User: The target is a bacterial SCP-2 sterol transfer family protein, or one domain of it: MRESFTAVLERNRTLAGEFATEPYEVAWAAEARWFVRTLERTGTGTRMRVTTQVSPDGLHWCDLDAEREVAGDLATWESSGFGGWLRLKGTVEGEAGDGAEAAAKVMIYLALKS

The starting design is an 81-residue minibinder: VSSRRESVAEIALRMLREAKRVKDPEIQYVKYLMAKQALDHALAEPGGLPAALRVMSPERIRELYALYERIRERVRRARAQ

The two are predicted to dock like this:
Amino acid sequence: MRESFTAVLERNRTLAGEFATEPYEVAWAAEARWFVRTLERTGTGTRMRVTTQVSPDGLHWCDLDAEREVAGDLATWESSGFGGWLRLKGTVEGEAGDGAEAAAKVMIYLALKS
Amino acid sequence: VSSRRESVAEIALRMLREAKRVKDPEIQYVKYLMAKQALDHALAEPGGLPAALRVMSPERIRELYALYERIRERVRRARAQ
Repeated sequence: MRESFTAVLERNRTLAGEFATEPYEVAWAAEARWFVRTLERTGTGTRMRVTTQVSPDGLHWCDLDAEREVAGDLATWESSGFGGWLRLKGTVEGEAGDGAEAAAKVMIYLALKS
Repeated sequence: VSSRRESVAEIALRMLREAKRVKDPEIQYVKYLMAKQALDHALAEPGGLPAALRVMSPERIRELYALYERIRERVRRARAQ
């Protein structure tokens, strides 16, 4: 019987500038799907970009995939070729000259299957 | 007749005791994450909450999650400086 679990890595977290999500241990899983739900955006032209990172120990990280923009109210993608631990590392930025209170309030889920 | 196995709650408590002895706060955080994940997975199973309650009080479960929240906040504050 295959195991399935959807973790909530970030709950109602306001992200600004550079950020990393809470690491999640995934060595037991074969399939991983990210969901980033954007609840609020602040600032003109606010954009979020993320890279999925993988780690053998939850402390030291390598990039797993290319940076992607997180668009819309609910974004999703898969991660493959992972093991150990996963997290997102990214940035939230607004338009230049805006006075830069660019922020995004999010829920971040990681759906895992073995 | 089966031998008694360590329950999820007992595993989480043991992992937390081990983590408390770790001096490096980032390593400690990772160990707390493992304990919290184990409990999350166990509680999500059918009958998981009743099974946990046989070996620990609801107050104890809440204390484990509260400790996790405090440690996460501490690490986030340290990284922000």

Where do the two meet?

Model: Every structure and outcome here is computed, and none is measured. The binder's second helix lies across target loops bearing Glu22 to Glu25, Trp28, Gly58 and Leu59, and against the target's strand residues Phe5 and Trp85. From binder helix 4, Tyr68 reaches target Glu22, and Arg76 reaches target Glu10 and Arg13. Each variant is compared with the baseline, the best design so far.

User: Tell me whether R76D affects binding.

Model: It seems to: predicted binding weakens greatly. Binder Arg76 forms a salt bridge with target Glu10 and rests against Arg13, whereas aspartate makes no lasting contact. Binder Arg72 picks up salt bridges to target Glu10 and Glu22, but binder Tyr29 loses its hydrogen bond to Glu22. A negative charge may suit this acidic neighborhood poorly.

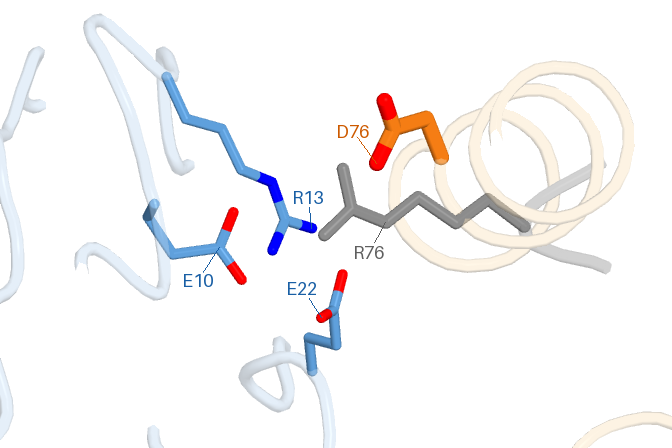
R76D near target Glu10, Arg13 and Glu22, with the old side chain gray, the new one orange and target residues blue. The close-ups each come from a single predicted structure, whose polar contacts are dashed; the text follows the consensus of the predictions, so the two can differ.

User: Rate L33N as positive, negative, or null for affinity.

Model: Strongly negative, by prediction. Binder Leu33, on helix 2, nestles against target Glu22, Pro23 and Trp85. With asparagine, the binder cannot be placed reliably. A small polar amide is probably a poor partner for the proline and tryptophan rings.

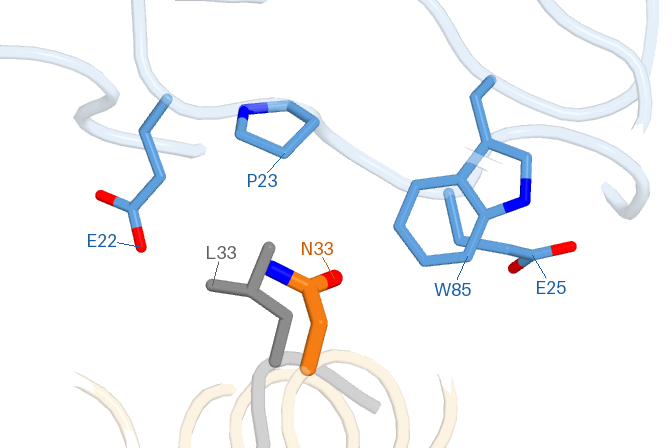
L33N with target Glu22, Pro23, Glu25 and Trp85.

User: Would I27W+H41R be considered an affinity-maturing change?

Model: Yes, it is predicted to mature affinity, and both substitutions enter the baseline. On helix 2, Ile27 touches only target Leu59, while the larger tryptophan also reaches Asp57 and His60. Binder Arg41 keeps the histidine's packing against target Phe5 and Trp28 but drops its hydrogen bond to Tyr24.

Elsewhere, binder Glu26 now meets target Leu59, binder Gln37 gains a hydrogen bond to the backbone of target Pro23, and binder Arg76 loses its salt bridge. This variant alone cannot divide the credit between the substitutions.

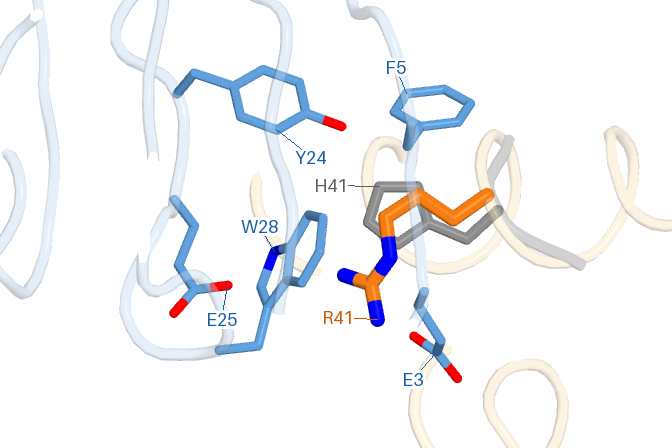
H41R with target Glu3, Phe5, Tyr24, Glu25 and Trp28.

User: Describe how the Q37V variant binds compared with the baseline.

Model: It is predicted to bind far more weakly. Binder Gln37, on helix 2, hydrogen-bonds to the backbone of target Pro23 and Glu25 and lies against Tyr24. The valine variant yields no trustworthy arrangement of the complex, plausibly because this short, branched side chain has neither the reach nor the amide to engage that loop.

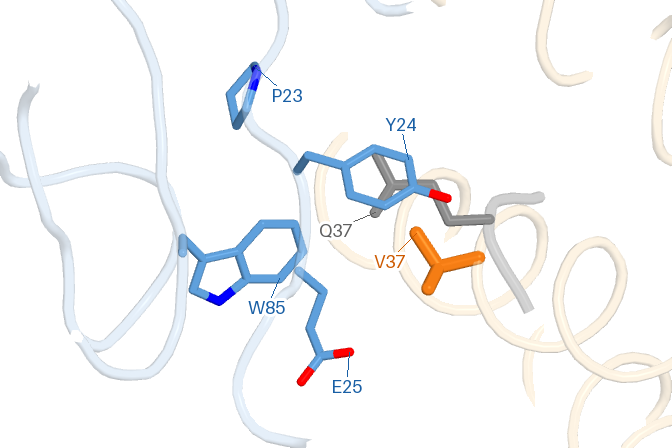
Q37V with target Pro23, Tyr24, Glu25 and Trp85.

User: Tell me whether R41V affects binding.

Model: It seems to: modelled binding weakens sharply. Binder Arg41 lies against target Phe5 and Trp28, while valine holds no stable contact. It is probably too short to reach those rings, and its branching near the backbone is unfavorable in a helix.

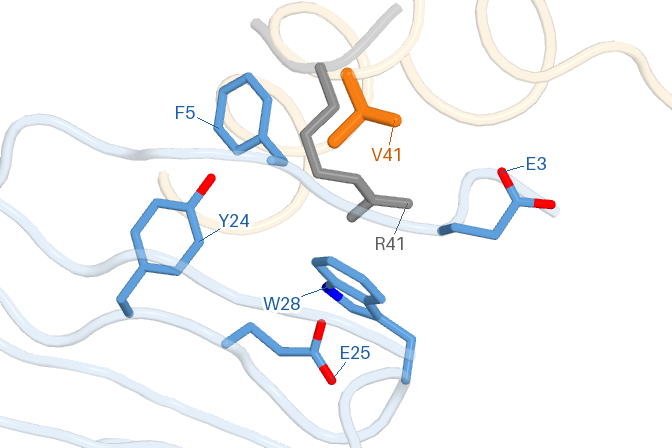
R41V with target Glu3, Phe5, Tyr24, Glu25 and Trp28.

User: Rate R41H as positive, negative, or null for affinity.

Model: Negative, according to the prediction. The restored histidine touches target Phe5 and hydrogen-bonds to Glu3 but misses Trp28. Binder Gln37 loses its bond to target Pro23, although binder Arg76 regains its salt bridge. Since binder Trp27 stays in place, this comparison isolates a benefit from arginine at position 41.

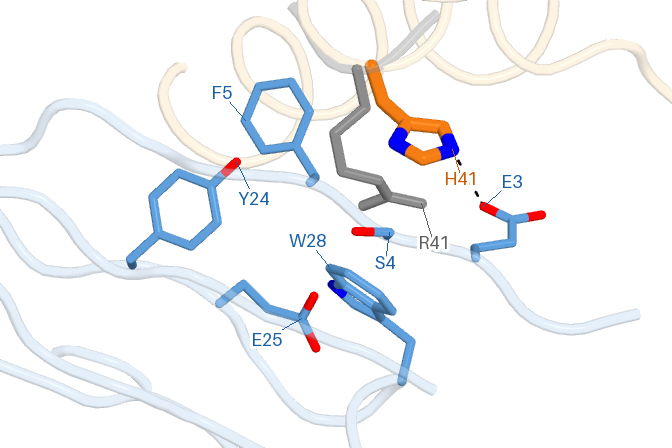
R41H with target Glu3, Ser4, Phe5, Tyr24, Glu25 and Trp28.

User: Would M34L+Y68I count as affinity-maturing?

Model: No, it is expected to erode affinity severely. On helix 2, Leu34 keeps methionine's contact with target Trp85 and adds Glu25. On helix 4, Ile68 loses the tyrosine's hydrogen bond and packing with target Glu22. Binder Tyr29 also lets go of that glutamate, though binder Lys36 gains a salt bridge to it. Losing the tyrosine contacts is a plausible cause, but neither substitution is tested alone.

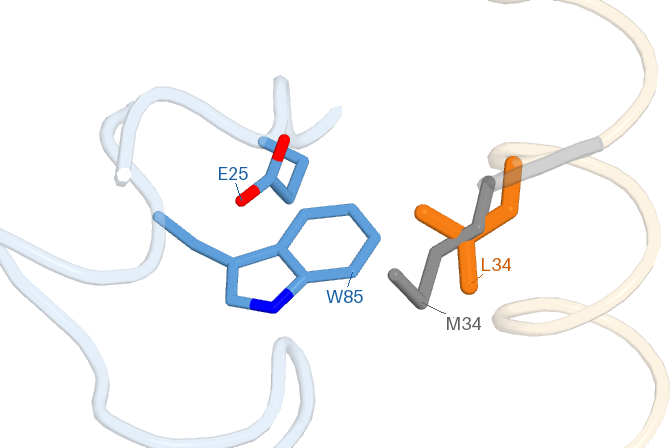
M34L with target Glu25 and Trp85.

User: Describe how the R41A variant binds relative to the baseline.

Model: It binds more weakly in the prediction. Alanine only grazes target Phe5, where arginine covers both Phe5 and Trp28. The penalty is smaller than valine's, perhaps because alanine sits more comfortably in a helix.

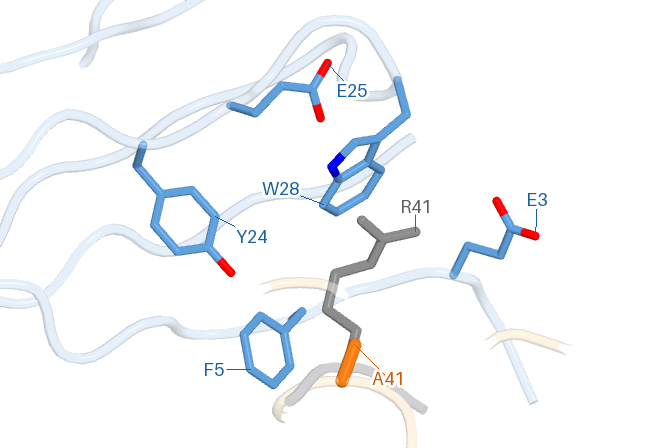
R41A with target Glu3, Phe5, Tyr24, Glu25 and Trp28.

User: Tell me whether Q37M+D40L affects binding.

Model: It seems to: predicted binding is much weaker. In the baseline, binder Gln37 bonds to the target backbone at Pro23 and Glu25, and binder Asp40, a helical turn away, just brushes target Phe5. With both made hydrophobic, the binder's placement is uncertain, so there are no dependable new contacts to show which substitution matters more.

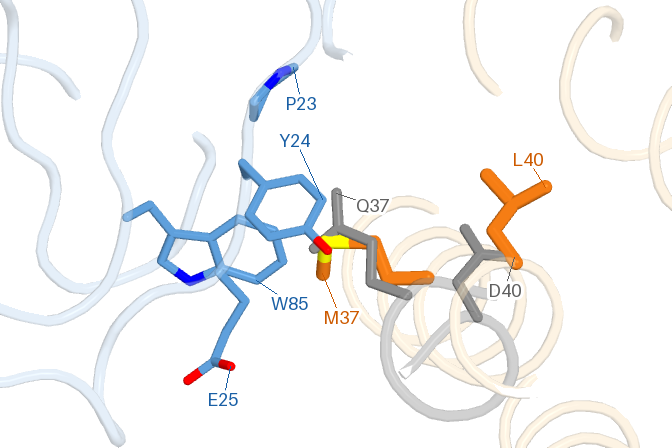
Q37M+D40L with target Pro23, Tyr24, Glu25 and Trp85.

User: Rate M34H as positive, negative, or null for affinity.

Model: Positive, as computed, and it joins the baseline. Binder Met34 touches target Trp85, while histidine touches both Trp85 and Glu25. A polar ring may suit a spot between an aromatic residue and an acidic one. Leucine reaches the same residues in M34L+Y68I, but the second substitution there obscures its effect.

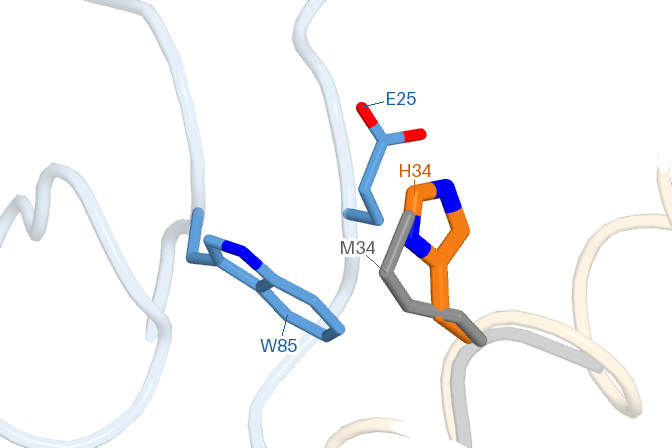
M34H with target Glu25 and Trp85.

User: Would V8G be considered affinity-maturing?

Model: Yes, predicted affinity improves, and V8G is carried forward. Position 8 is on binder helix 1, where neither valine nor glycine has a persistent contact with the target. The contacts do not explain this gain.

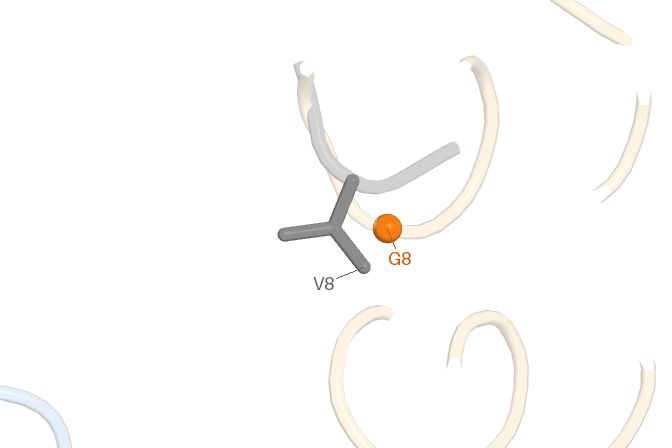
V8G, with no target residue close enough to be drawn.

User: Describe how the V30Y variant binds compared with the baseline.

Model: It is modelled as binding far more weakly. Binder Val30, on helix 2, fits against target Gly58, Leu59 and Trp85. Tyrosine adds target Pro23 and a hydrogen bond to the Gly58 backbone but gives up Trp85. Binder Trp27 also slips off target His60, and binder Tyr29 stops packing against target Glu22. The bulky ring probably disturbs the surrounding fit by more than its new bond repays.

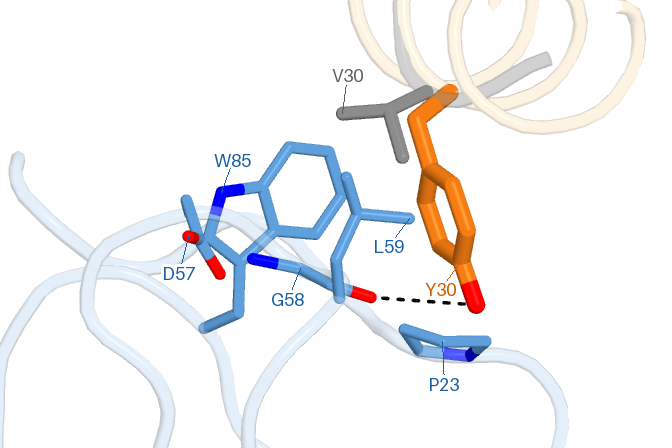
V30Y with target Pro23, Asp57, Gly58, Leu59 and Trp85.

User: Tell me whether L33Y affects binding.

Model: It seems to: computed binding falls steeply. Tyrosine retains leucine's contacts with target Glu22 and Pro23 but loses Trp85, and binder Tyr29 comes away from Glu22. A regained salt bridge from binder Arg76 to target Glu10 does not compensate. Together with L33N, this suggests that position 33 needs a hydrophobic side chain of moderate size.

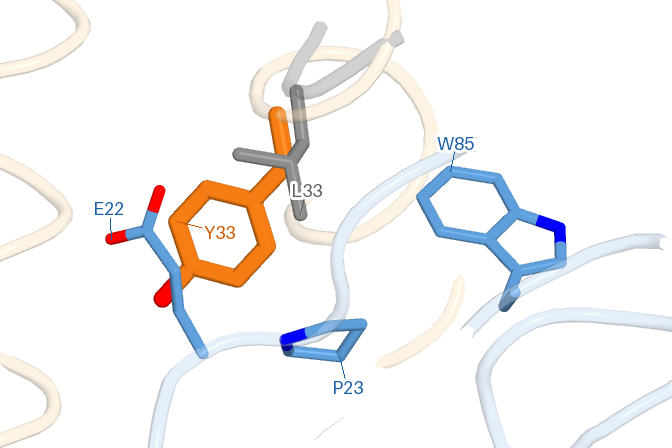
L33Y with target Glu22, Pro23 and Trp85.

User: Rate E26K+R41M as positive, negative, or null for affinity.

Model: The prediction is strongly negative. On helix 2, Lys26 touches target Leu59 as glutamate does, and Met41 touches target Phe5 and Trp28 as arginine does. The contacts therefore leave the loss unexplained. Both substitutions alter charge, and this variant cannot separate their effects.

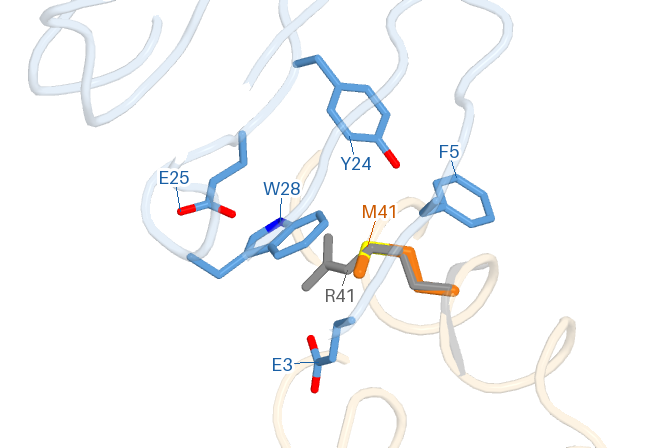
R41M, from E26K+R41M, with target Glu3, Phe5, Tyr24, Glu25 and Trp28.

User: Would R41M alone be affinity-maturing?

Model: No, it erodes predicted affinity. Methionine still lies against target Phe5 and Trp28, so arginine apparently offers more than packing, perhaps a positive charge near target Glu3 and Glu25. The loss is smaller than with E26K+R41M, suggesting that E26K carries its own cost, at least alongside methionine.

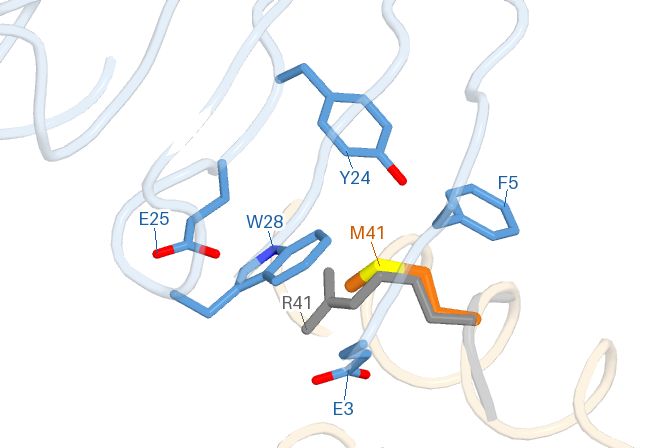
R41M with target Glu3, Phe5, Tyr24, Glu25 and Trp28.

User: Describe how the W27Y variant binds relative to the baseline.

Model: It is expected to bind about as the baseline does, so tryptophan stays. Binder Trp27 spans target Asp57, Leu59 and His60, while tyrosine meets only Leu59. The additional contacts seem to contribute little.

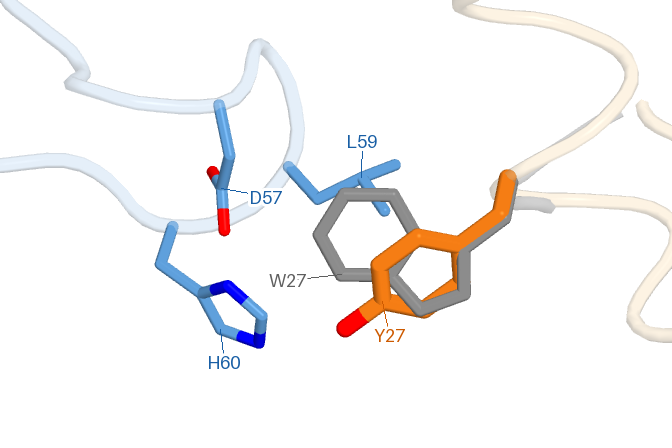
W27Y with target Asp57, Leu59 and His60.

User: Tell me whether Q37M alone affects binding.

Model: It seems to: predicted binding weakens. Methionine rests against target Tyr24 and Glu25 but cannot make glutamine's hydrogen bonds to the loop backbone, which probably explains the loss despite a new salt bridge from binder Arg72 to target Glu22. Its length may preserve packing that valine cannot. The drop is milder than with Q37M+D40L, although the baseline has changed since then.

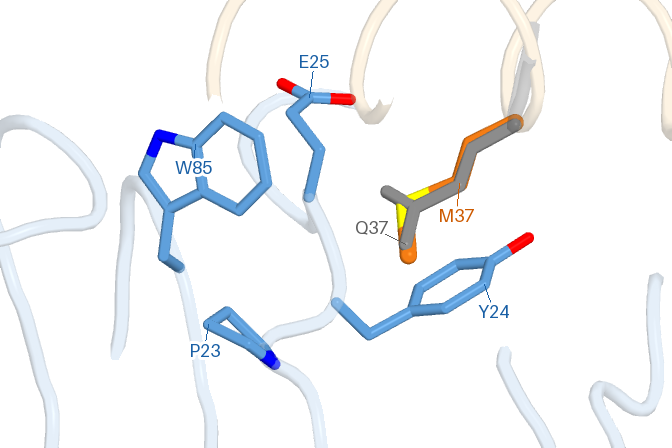
Q37M with target Pro23, Tyr24, Glu25 and Trp85.

User: Rate W27E as positive, negative, or null for affinity.

Model: Null, most likely, as the prediction barely moves, and the baseline keeps tryptophan. Glutamate touches target Leu59 without reaching Asp57 or His60, and binder Glu26 loses its own contact with Leu59. Position 27 appears to tolerate quite different chemistry.

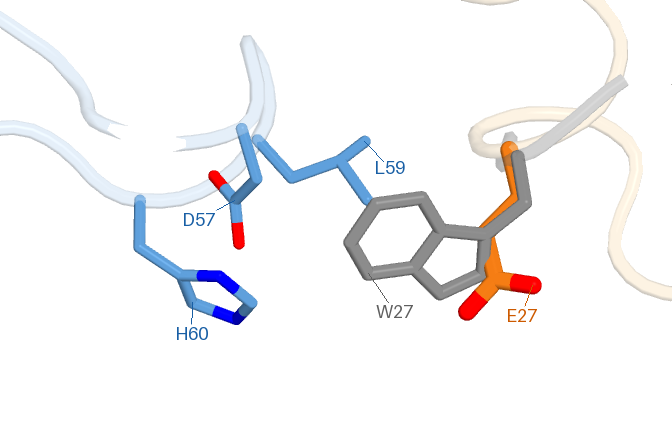
W27E with target Asp57, Leu59 and His60.

User: Would L33Y+R41W be considered affinity-maturing?

Model: No, it is predicted to erode affinity greatly. The baseline sets Leu33 against target Glu22, Pro23 and Trp85, and Arg41 against target Phe5 and Trp28. With both large aromatics, no convincing binding geometry emerges. L33Y is very damaging alone and could account for this, leaving the effect of R41W unknown.

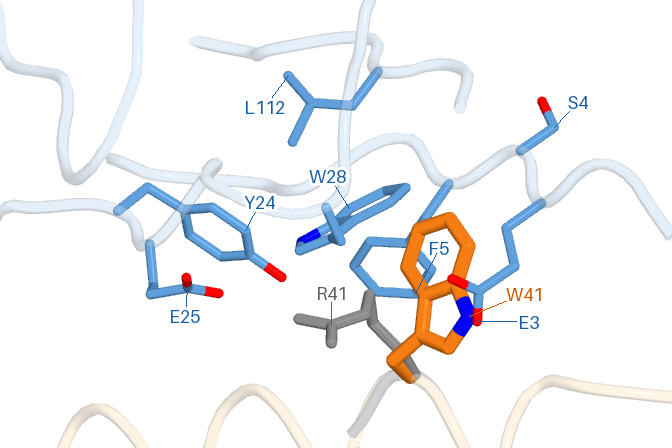
R41W, with the variant laid onto the earlier design's pose, beside target Glu3, Ser4, Phe5, Tyr24, Glu25, Trp28 and Leu112.

User: Which design ranks best overall?

Model: The one carrying V8G+I27W+M34H+H41R: VSSRRESGAEIALRMLREAKRVKDPEWQYVKYLHAKQALDRALAEPGGLPAALRVMSPERIRELYALYERIRERVRRARAQ

It is predicted to bind far better than the starting design, and its interface is modelled with confidence.

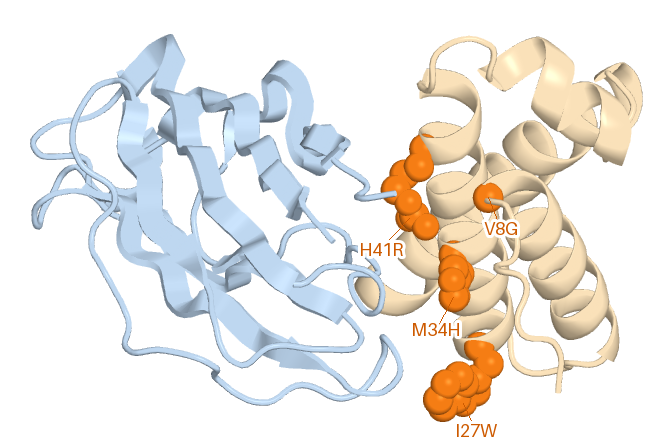
The whole final complex, with the target pale blue, the binder pale orange and the side chains that differ from the start as orange spheres.

User: What does this target want from a binder?

Model: The predictions favor a helix that sets modestly sized hydrophobic side chains, Val30 and Leu33, against target Trp85 and the neighboring loops, with His34 between target Trp85 and Glu25. Further along, they favor Gln37, whose amide bonds to the backbone of target Pro23 and Glu25, and Arg41, which lays a long, positively charged side chain against target Phe5 and Trp28. Binder Tyr29 and Tyr68 hydrogen-bond to target Glu22 and look worth keeping, although neither is changed alone. Binder position 27 accepts tryptophan, tyrosine or glutamate, and glycine is favored at position 8 for reasons the interface does not reveal.

On the binder, the predictions argue against tyrosine at 30 or 33, asparagine at 33, hydrophobic replacements for Gln37, and histidine, alanine, methionine or especially valine at 41. Aspartate at 76 is strongly disfavored in the starting design, and lysine at 26 is probably best avoided too. Overall, they favor preserving the fit around target Trp85 and the hydrogen bonds to the target's Glu22 to Glu25 loop over adding contacts at the edges.